Side-chain swaps in a minibinder against a Frankiaceae recombinase

The starting design is a 69-residue minibinder that rests two helices, a loop and a short terminal strand against its target, a resolvase/invertase-type recombinase catalytic domain-containing protein from Frankiaceae. All structures are computed, and each change in binding reflects how a structure prediction rates the variant's interface, not a measurement.

Target sequence, possibly one domain of the protein: MVIVPDGVRALSFTRHAVGSMRELPVQRAVFTAACEAHGWSAGGSVCQIGRGLRAWWSVVRMVRSGAYDVVVVDTWERMSATEAGQLWVLSLLQRSGVRLLVARDGIDTGEPVGYGLVGALLDIWGREAVAR

Starting binder: LTERQIELSKQLTALYEEYVAAEDAAARDGKISVDEVFNMYFDPLSEVSSQLFDDEPYPPDDFKVEVVQ

Predicted starting complex, target first:
Amino acid sequence: MVIVPDGVRALSFTRHAVGSMRELPVQRAVFTAACEAHGWSAGGSVCQIGRGLRAWWSVVRMVRSGAYDVVVVDTWERMSATEAGQLWVLSLLQRSGVRLLVARDGIDTGEPVGYGLVGALLDIWGREAVAR
Amino acid sequence: LTERQIELSKQLTALYEEYVAAEDAAARDGKISVDEVFNMYFDPLSEVSSQLFDDEPYPPDDFKVEVVQ
């Protein structure tokens, strides 16, 4: 008997402003569409309220537990409002071995081009930090 | 990067490396769980990262988690 593993389980990362959830429906739709396009199981979500990054530590723990294989975010801005924050989240996910899909920007670290792009960005960022 | 951002980034990197080492040690010897290690480091990591990227005050209520069965 051959046991075929279940499909990829995806975790949604979303963000909305304090006091306004109007931005969530589009992010949920993007997540659902990405899961449908890839054949992934929509396994859960984490929602950051405001511009902070605190929720990303929970995302990392959830993926490191083995419950999820990929994290999906709508755009770079949803990941973090600042370039420094975007690079920190990328570094965090890379160190944790977590696949990331930035759905509307077309970046997928599970694919060679996306993996290479993120690696190059982090190399540049690391050189700038050391060069100080 | 500003001087403040560089200093905070160094602090965050050091704290994260400490967390990873503690998690690895817990995984090796089993004396405490990796969940307990995470819970020890979550607030410190969150505080430093908030200071590094803070366009808004660090919350009491800044995120929600939903798990689908």
């Amino acid at each position: 008997m051959v046991i075929v593993p279940d499909g990829v389980r995806a975790l949604s990362f979303t963000r909305h402003a304090v006091g306004s959830m109007r931005e969530l429906p589009v992010q949920r739709a993007v997540f659902t569409a990405a899961c449908e396009a890839h054949g992934w199981s929509a396994g859960g979500s984490v929602c950051q309220i405001g511009r902070g990054l605190r929720a990303w530590w929970s995302v990392v723990r959830m993926v490191r537990s083995g419950a999820y294989d990929v994290v999906v975010v709508d755009t770079w801005e949803r990941m973090s409002a600042t370039e420094a924050g975007q690079l920190w989240v990328l570094s965090l996910l890379q160190r944790s071995g977590v696949r990331l899909l930035v759905a509307r920007d077309g970046i997928d670290t599970g694919e060679p081009v996306g993996y290479g792009l993120v690696g190059a960005l982090l190399d540049i960022w690391g050189r700038e930090a050391v060069a100080r | 990067l500003t001087e403040r951002q560089i200093e905070l980034s160094k602090q965050l990197t050091a704290l994260y490396e400490e967390y990873v080492a503690a998690e690895d040690a817990a995984a090796r010897d089993g004396k405490i769980s990796v969940d307990e290690v995470f819970n020890m480091y979550f607030d410190p990591l969150s505080e430093v990262s908030s200071q590094l990227f803070d366009d808004e005050p660090y919350p009491p209520d800044d995120f929600k988690v939903e798990v689908v069965q």

On the binder's helices, Leu12, Tyr16, Phe38, Phe42 and Leu45 gather around target Trp57, while Leu12, Leu52 and Phe53 meet target Trp88. Binder Glu23, Asp35 and Asp43 form salt bridges with target Arg64, Arg61 and Arg54, respectively. The loop passes target Arg51, and the strand makes backbone hydrogen bonds with target Gly43, Ser45 and Cys47. Each variant is compared with its parent, the best design up to that point.

1. F63D replaces a loop phenylalanine that lies against target Gln48, Arg54, Ala55 and Ser58. The variant is a better predicted binder and becomes the parent. Asp63 forms a salt bridge with target Arg54 and a hydrogen bond with Gln48, suggesting that a carboxylate suits this polar, positive site better than a ring. The strand's pairing also shifts, with binder Lys64 bonding to the backbone of target Ile49 instead of Cys47.

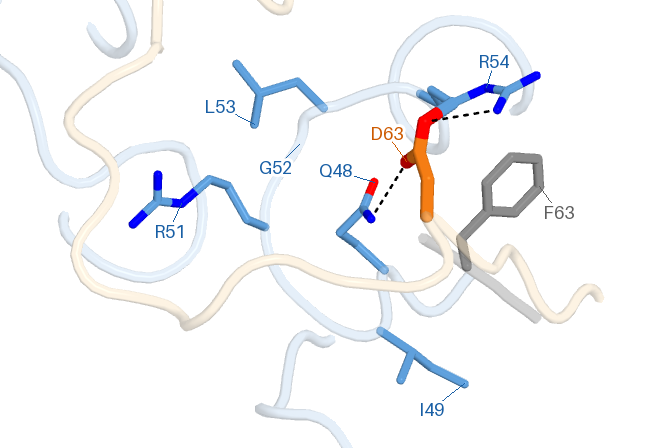
F63D near target Gln48 and Arg54, with the old side chain gray, the new one orange and target residues blue. Only one of the repeated predictions is pictured each time, with dashes for its possible hydrogen bonds; only those that persist from model to model count as bonds in the text.

2. L1Y changes the binder's first residue, which in the parent touches target Ala84 and Trp125. This variant scores below the parent and is set aside. Tyr1 lies against target Arg132 and the pose shifts: the first helix gains contacts with target Arg95, but binder Leu12 and Tyr16 leave target Trp57. The lost hydrophobic packing probably outweighs the new contacts.

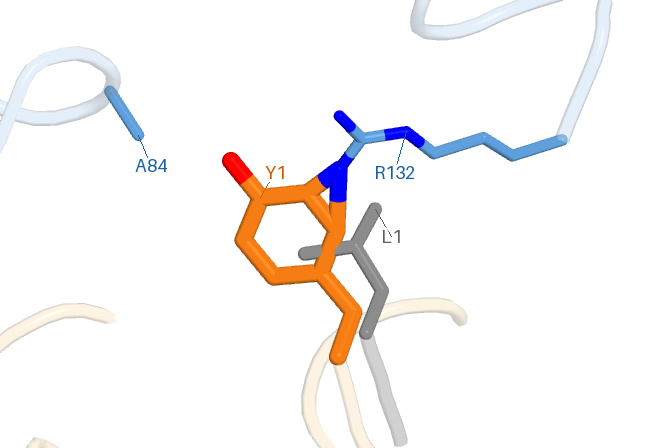
L1Y with target Ala84 and Arg132, the old binder overlaid on the new pose.

3. L45D and D63M together alter a second-helix leucine touching target Trp57 and the loop aspartate bonded to target Gln48 and Arg54. The result is a large predicted loss, and neither swap is kept. No reliable pose emerges. Placing a charge against the tryptophan and removing the salt bridge could both hurt, but their effects cannot be separated.

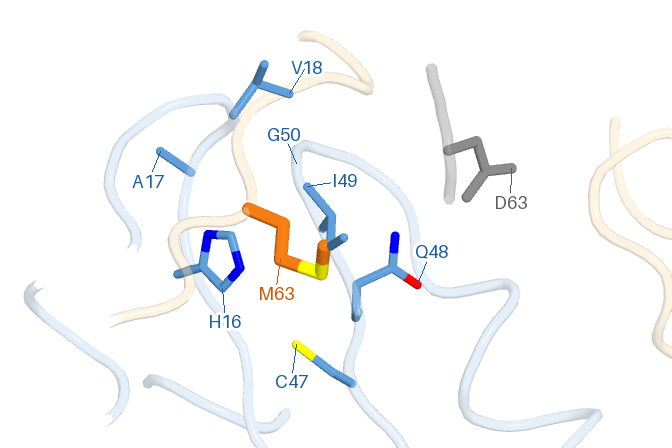
D63M overlaid on the earlier pose, near target Cys47, Gln48 and Ile49.

4. Y16A trims a first-helix tyrosine that contacts target Trp57, Leu92 and Arg95. The swap is predicted to be harmful, so the tyrosine stays. The binder's placement becomes uncertain, plausibly because a methyl group cannot cover the surface that the ring covers.

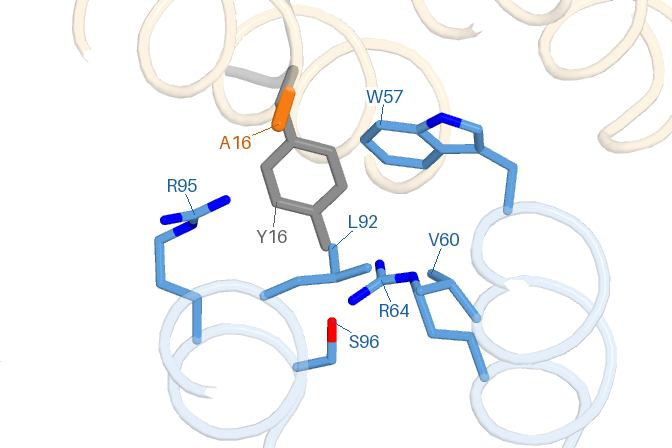
Y16A among target Trp57, Val60, Leu92 and Arg95.

5. P57V and D61N change two loop residues, a proline resting on target Ala81 and an aspartate that only grazes target Val18. The variant is a poorer predicted binder and is dropped. Its pose is too uncertain to show new contacts. Losing the proline's rigidity or a negative charge near an arginine-rich surface might matter, though neither swap is tested alone.

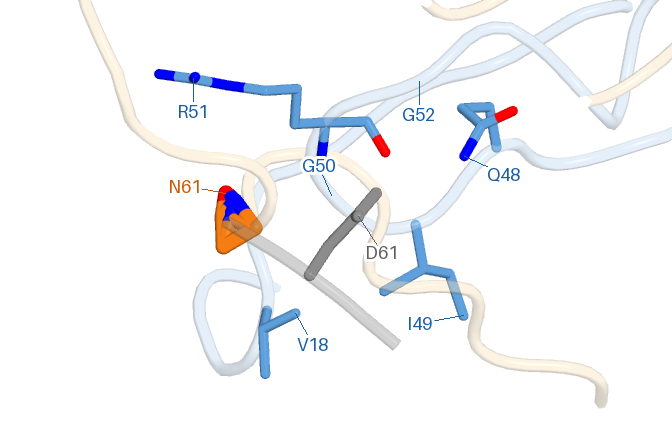
D61N overlaid on the earlier pose, near target Val18, Ile49 and Arg51.

6. I6M swaps a first-helix isoleucine in contact with target Ala129. Predicted binding is about the same, and the parent stands. Met6 finds no consistent partner, and binder Leu52 loses contact with target Trp88, so neither contact appears essential here.

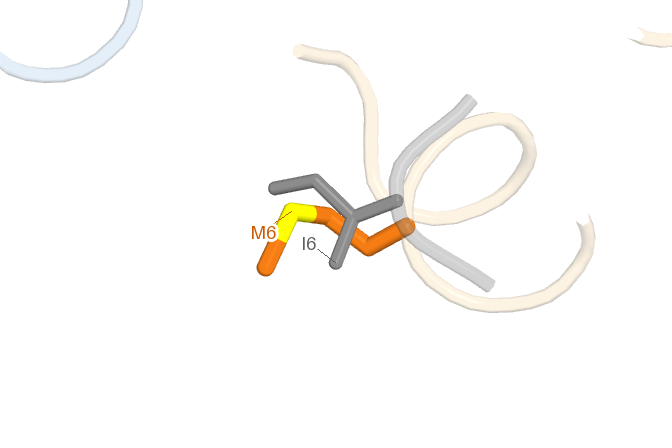
I6M, with no target residue close enough to be drawn.

7. L45M puts methionine in place of the second-helix leucine beside target Trp57. The swap is predicted to be harmless but brings no advantage and is not retained. Met45 still touches the tryptophan, and binder Tyr19 picks up target Arg64. A hydrophobic side chain of similar size seems to do the same job.

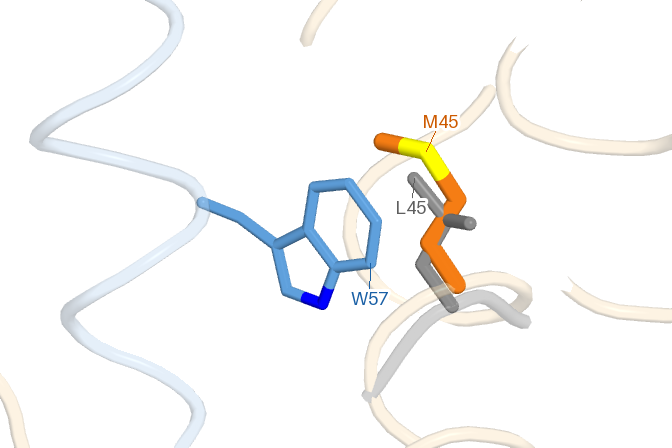
L45M beside target Trp57.

8. E17I and F53Q replace a first-helix glutamate paired with target Arg95 and a second-helix phenylalanine nestled among target Leu53, Ala84, Gly85 and Trp88. The variant scores far below the parent and is discarded. It has no dependable pose. A polar amide is probably a poor substitute for a ring in that nonpolar patch, but the missing salt bridge may also contribute.

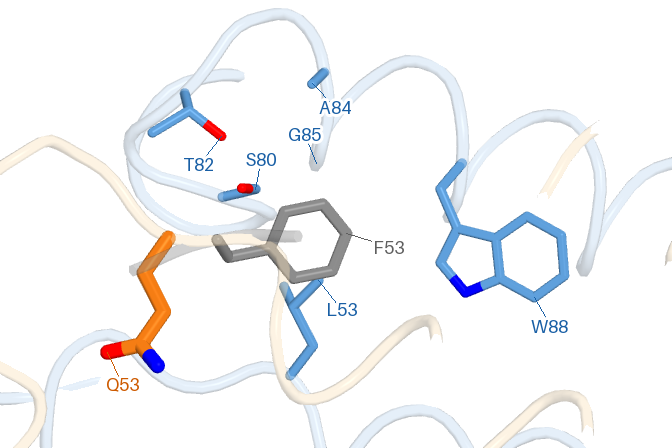
F53Q among target Leu53, Ala84, Gly85 and Trp88.

9. L1M and A27K change the terminal leucine, which touches target Ala84 and Trp125, and a first-helix alanine with no regular target contact. Together they give a predicted gain, and both are carried forward. Met1 rests on target Ala129, while Lys27 hydrogen-bonds to the backbone of target Arg64, despite their like charges. Binder Ser49 also reaches target Trp88, and binder Asp63 bonds to the backbone of target Arg54. These additions may explain the gain, which cannot be assigned to either swap alone.

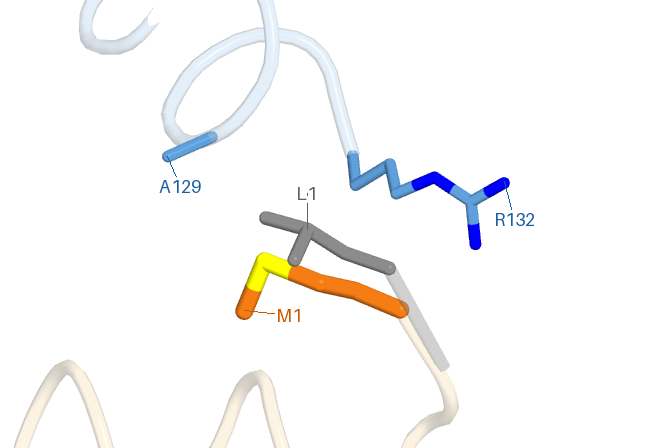
L1M with target Ala129 and Arg132, the old binder overlaid on the new pose.

10. V67M lengthens a strand residue lying against target Val46 and Met62. The variant scores about level with the parent, which remains in place. Met67 touches target Arg61 and Met62, but binder Asp63, Lys64 and Gln69 each lose a contact, so the changes may cancel.

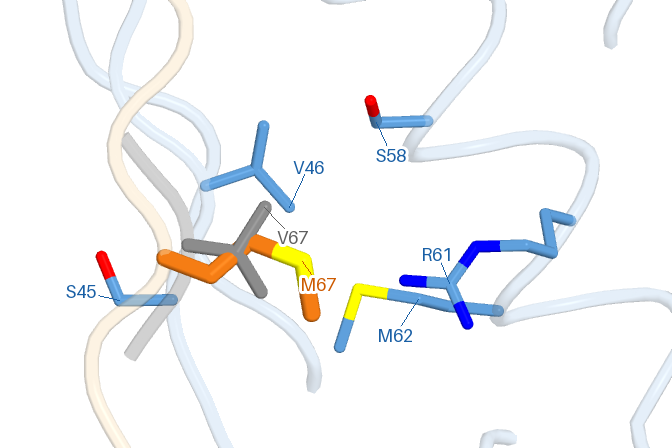
V67M near target Val46, Arg61 and Met62.

11. D54F replaces an aspartate at the end of the second helix that has no lasting contact with the target. This variant is a far better predicted binder and becomes the parent. Phe54 lies against target Arg15, Met79, Ser80 and Ala81. Binder Met1 and Gln5 now reach target Ala84, and binder Thr13 hydrogen-bonds to target Trp88. The ring likely buries surface that the aspartate leaves unused, outweighing losses that include the salt bridge from binder Asp43 to target Arg54.

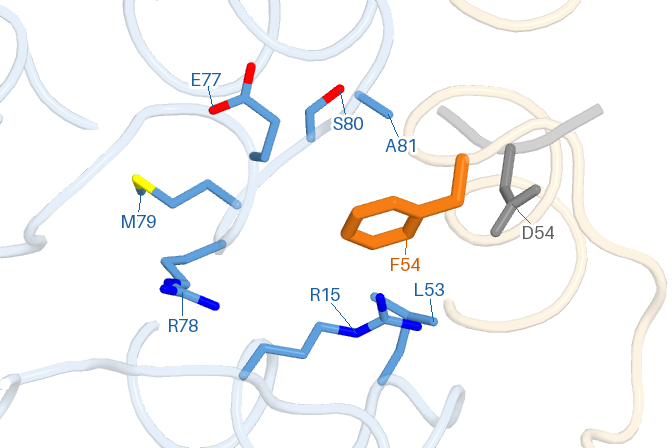
D54F with target Arg15, Met79, Ser80 and Ala81, the old binder overlaid on the new pose.

12. D55G removes the side chain of the next residue, a loop aspartate that brushes target Thr82. The swap is predicted to be helpful and is kept. Gly55 makes similarly faint contact, and binder Pro59 replaces Pro60 against target Arg51. The contacts do not explain the gain; glycine may let the backbone turn more easily out of the helix.

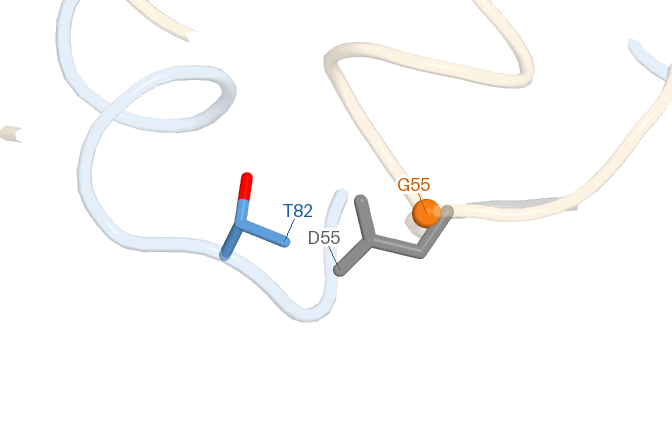
D55G beside target Thr82.

13. S50Q extends a second-helix serine that just reaches target Leu53. There is no clear predicted change, and the serine stays. Gln50 rests against target Leu53 and hydrogen-bonds to the backbone of target Arg51. Binder Asp63, however, loses its contacts with target Gln48 and Gly52, possibly offsetting the new ones.

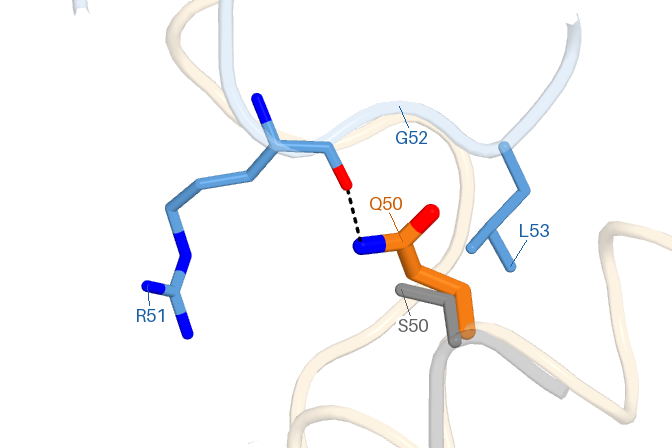
S50Q near target Arg51, Gly52 and Leu53.

14. Y19F takes the hydroxyl off a first-helix tyrosine in marginal contact with target Arg61 and Arg64. The swap is predicted to be neutral and is not adopted. Phe19 has no stable partner, and binder Glu23 loses its packing against target Arg64. The hydroxyl apparently adds little.

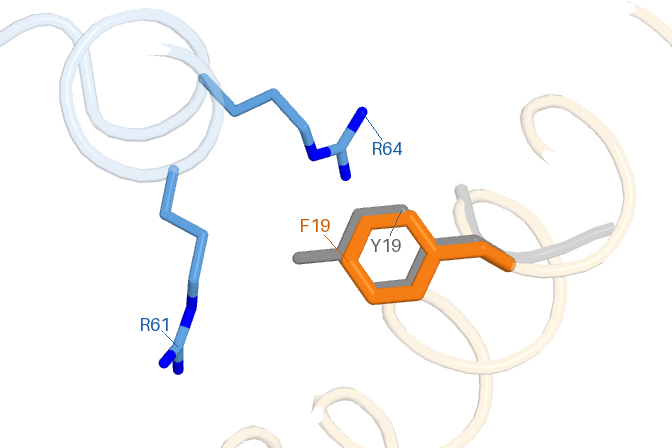
Y19F near target Arg61 and Arg64.

15. L12K substitutes lysine for the first-helix leucine that touches both target Trp57 and Trp88. A large predicted loss follows, and the parent keeps its leucine. The variant cannot be placed with confidence. The likely cost is burying a charged group in the hydrophobic center of the interface.

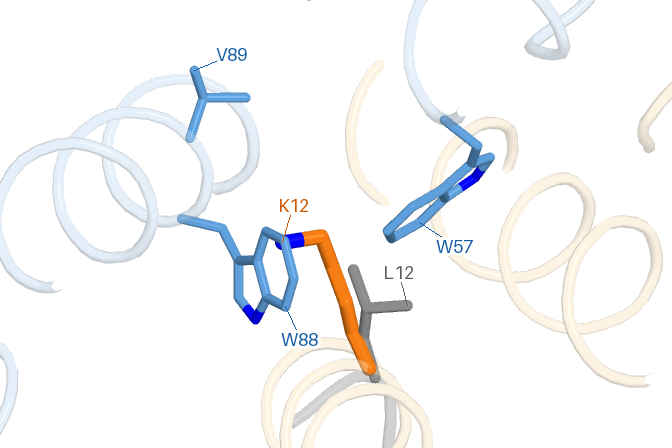
L12K overlaid on the earlier pose, with target Trp57, Trp88 and Val89.

16. Q5E turns a first-helix glutamine resting on target Ala84 into an acid. The variant scores much like the parent and is not carried forward. Glu5 keeps the same contact and gains no salt bridge, suggesting that the added charge matters little here.

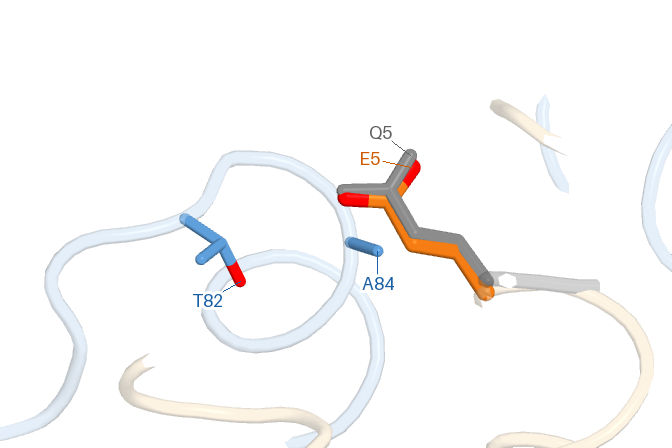
Q5E near target Thr82 and Ala84.

17. K10Y replaces a first-helix lysine that lies against target Ala129 and hydrogen-bonds to its backbone. Predicted binding holds steady, leaving the parent as it is. Tyr10 only skims target Val130, while binder Phe54 gains contact with target Arg51. The lysine's bond thus seems dispensable.

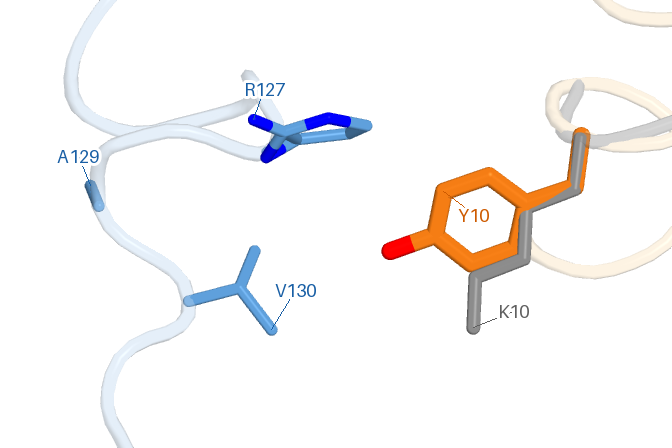
K10Y near target Arg127, Ala129 and Val130.

18. E66K reverses the charge of a strand residue whose backbone pairs with target Cys47. It yields neither a predicted gain nor a loss and is not kept. Lys66 makes the same hydrogen bond, probably because a bond between backbones depends little on the side chain's charge.

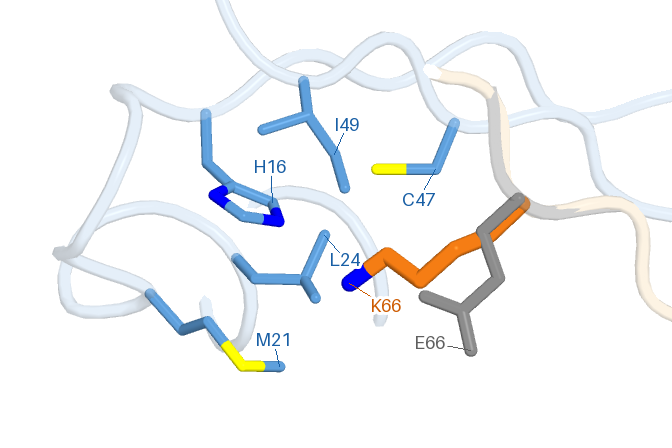
E66K near target His16, Cys47 and Ile49.

The best design overall is variant 12, which carries L1M, A27K, D54F, D55G and F63D. It is a far better predicted binder than the starting design, and its interface is modelled with confidence.

Final binder: MTERQIELSKQLTALYEEYVAAEDAAKRDGKISVDEVFNMYFDPLSEVSSQLFFGEPYPPDDDKVEVVQ

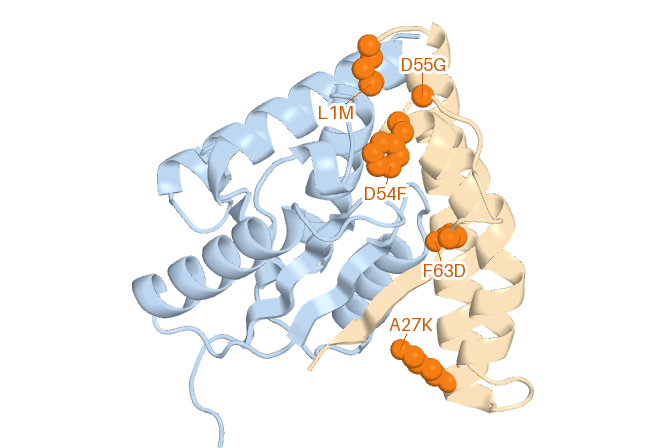
The final complex, with the target pale blue, the binder pale orange and side chains that differ from the start as orange spheres.

The predictions favor a binder that covers target Trp57 and Trp88 with hydrophobic side chains: leucine at binder position 12, aromatic rings at 16 and probably 53, and leucine or methionine at 45. Binder Phe38 and Phe42 complete this patch, though neither is varied. The largest predicted gain comes from phenylalanine at 54, which extends the interface to target Arg15 and Met79, and glycine after it helps further.

Around this core, the predictions favor aspartate at binder position 63, facing target Gln48 and Arg54, and the Met1 and Lys27 pair. The modelled interface also sets acidic residues against target Arg61 and Arg64 and pairs the binder's strand with the target backbone from Ser45 to Ile49. Binder positions 5, 6, 10, 19, 50, 66 and 67 tolerate the swaps tried. The predictions argue against lysine at 12, alanine at 16 and tyrosine at 1. Less certainly, since the evidence comes from paired swaps, they also disfavor polar residues at 45 and 53 and replacing the loop's Pro57 and Asp61.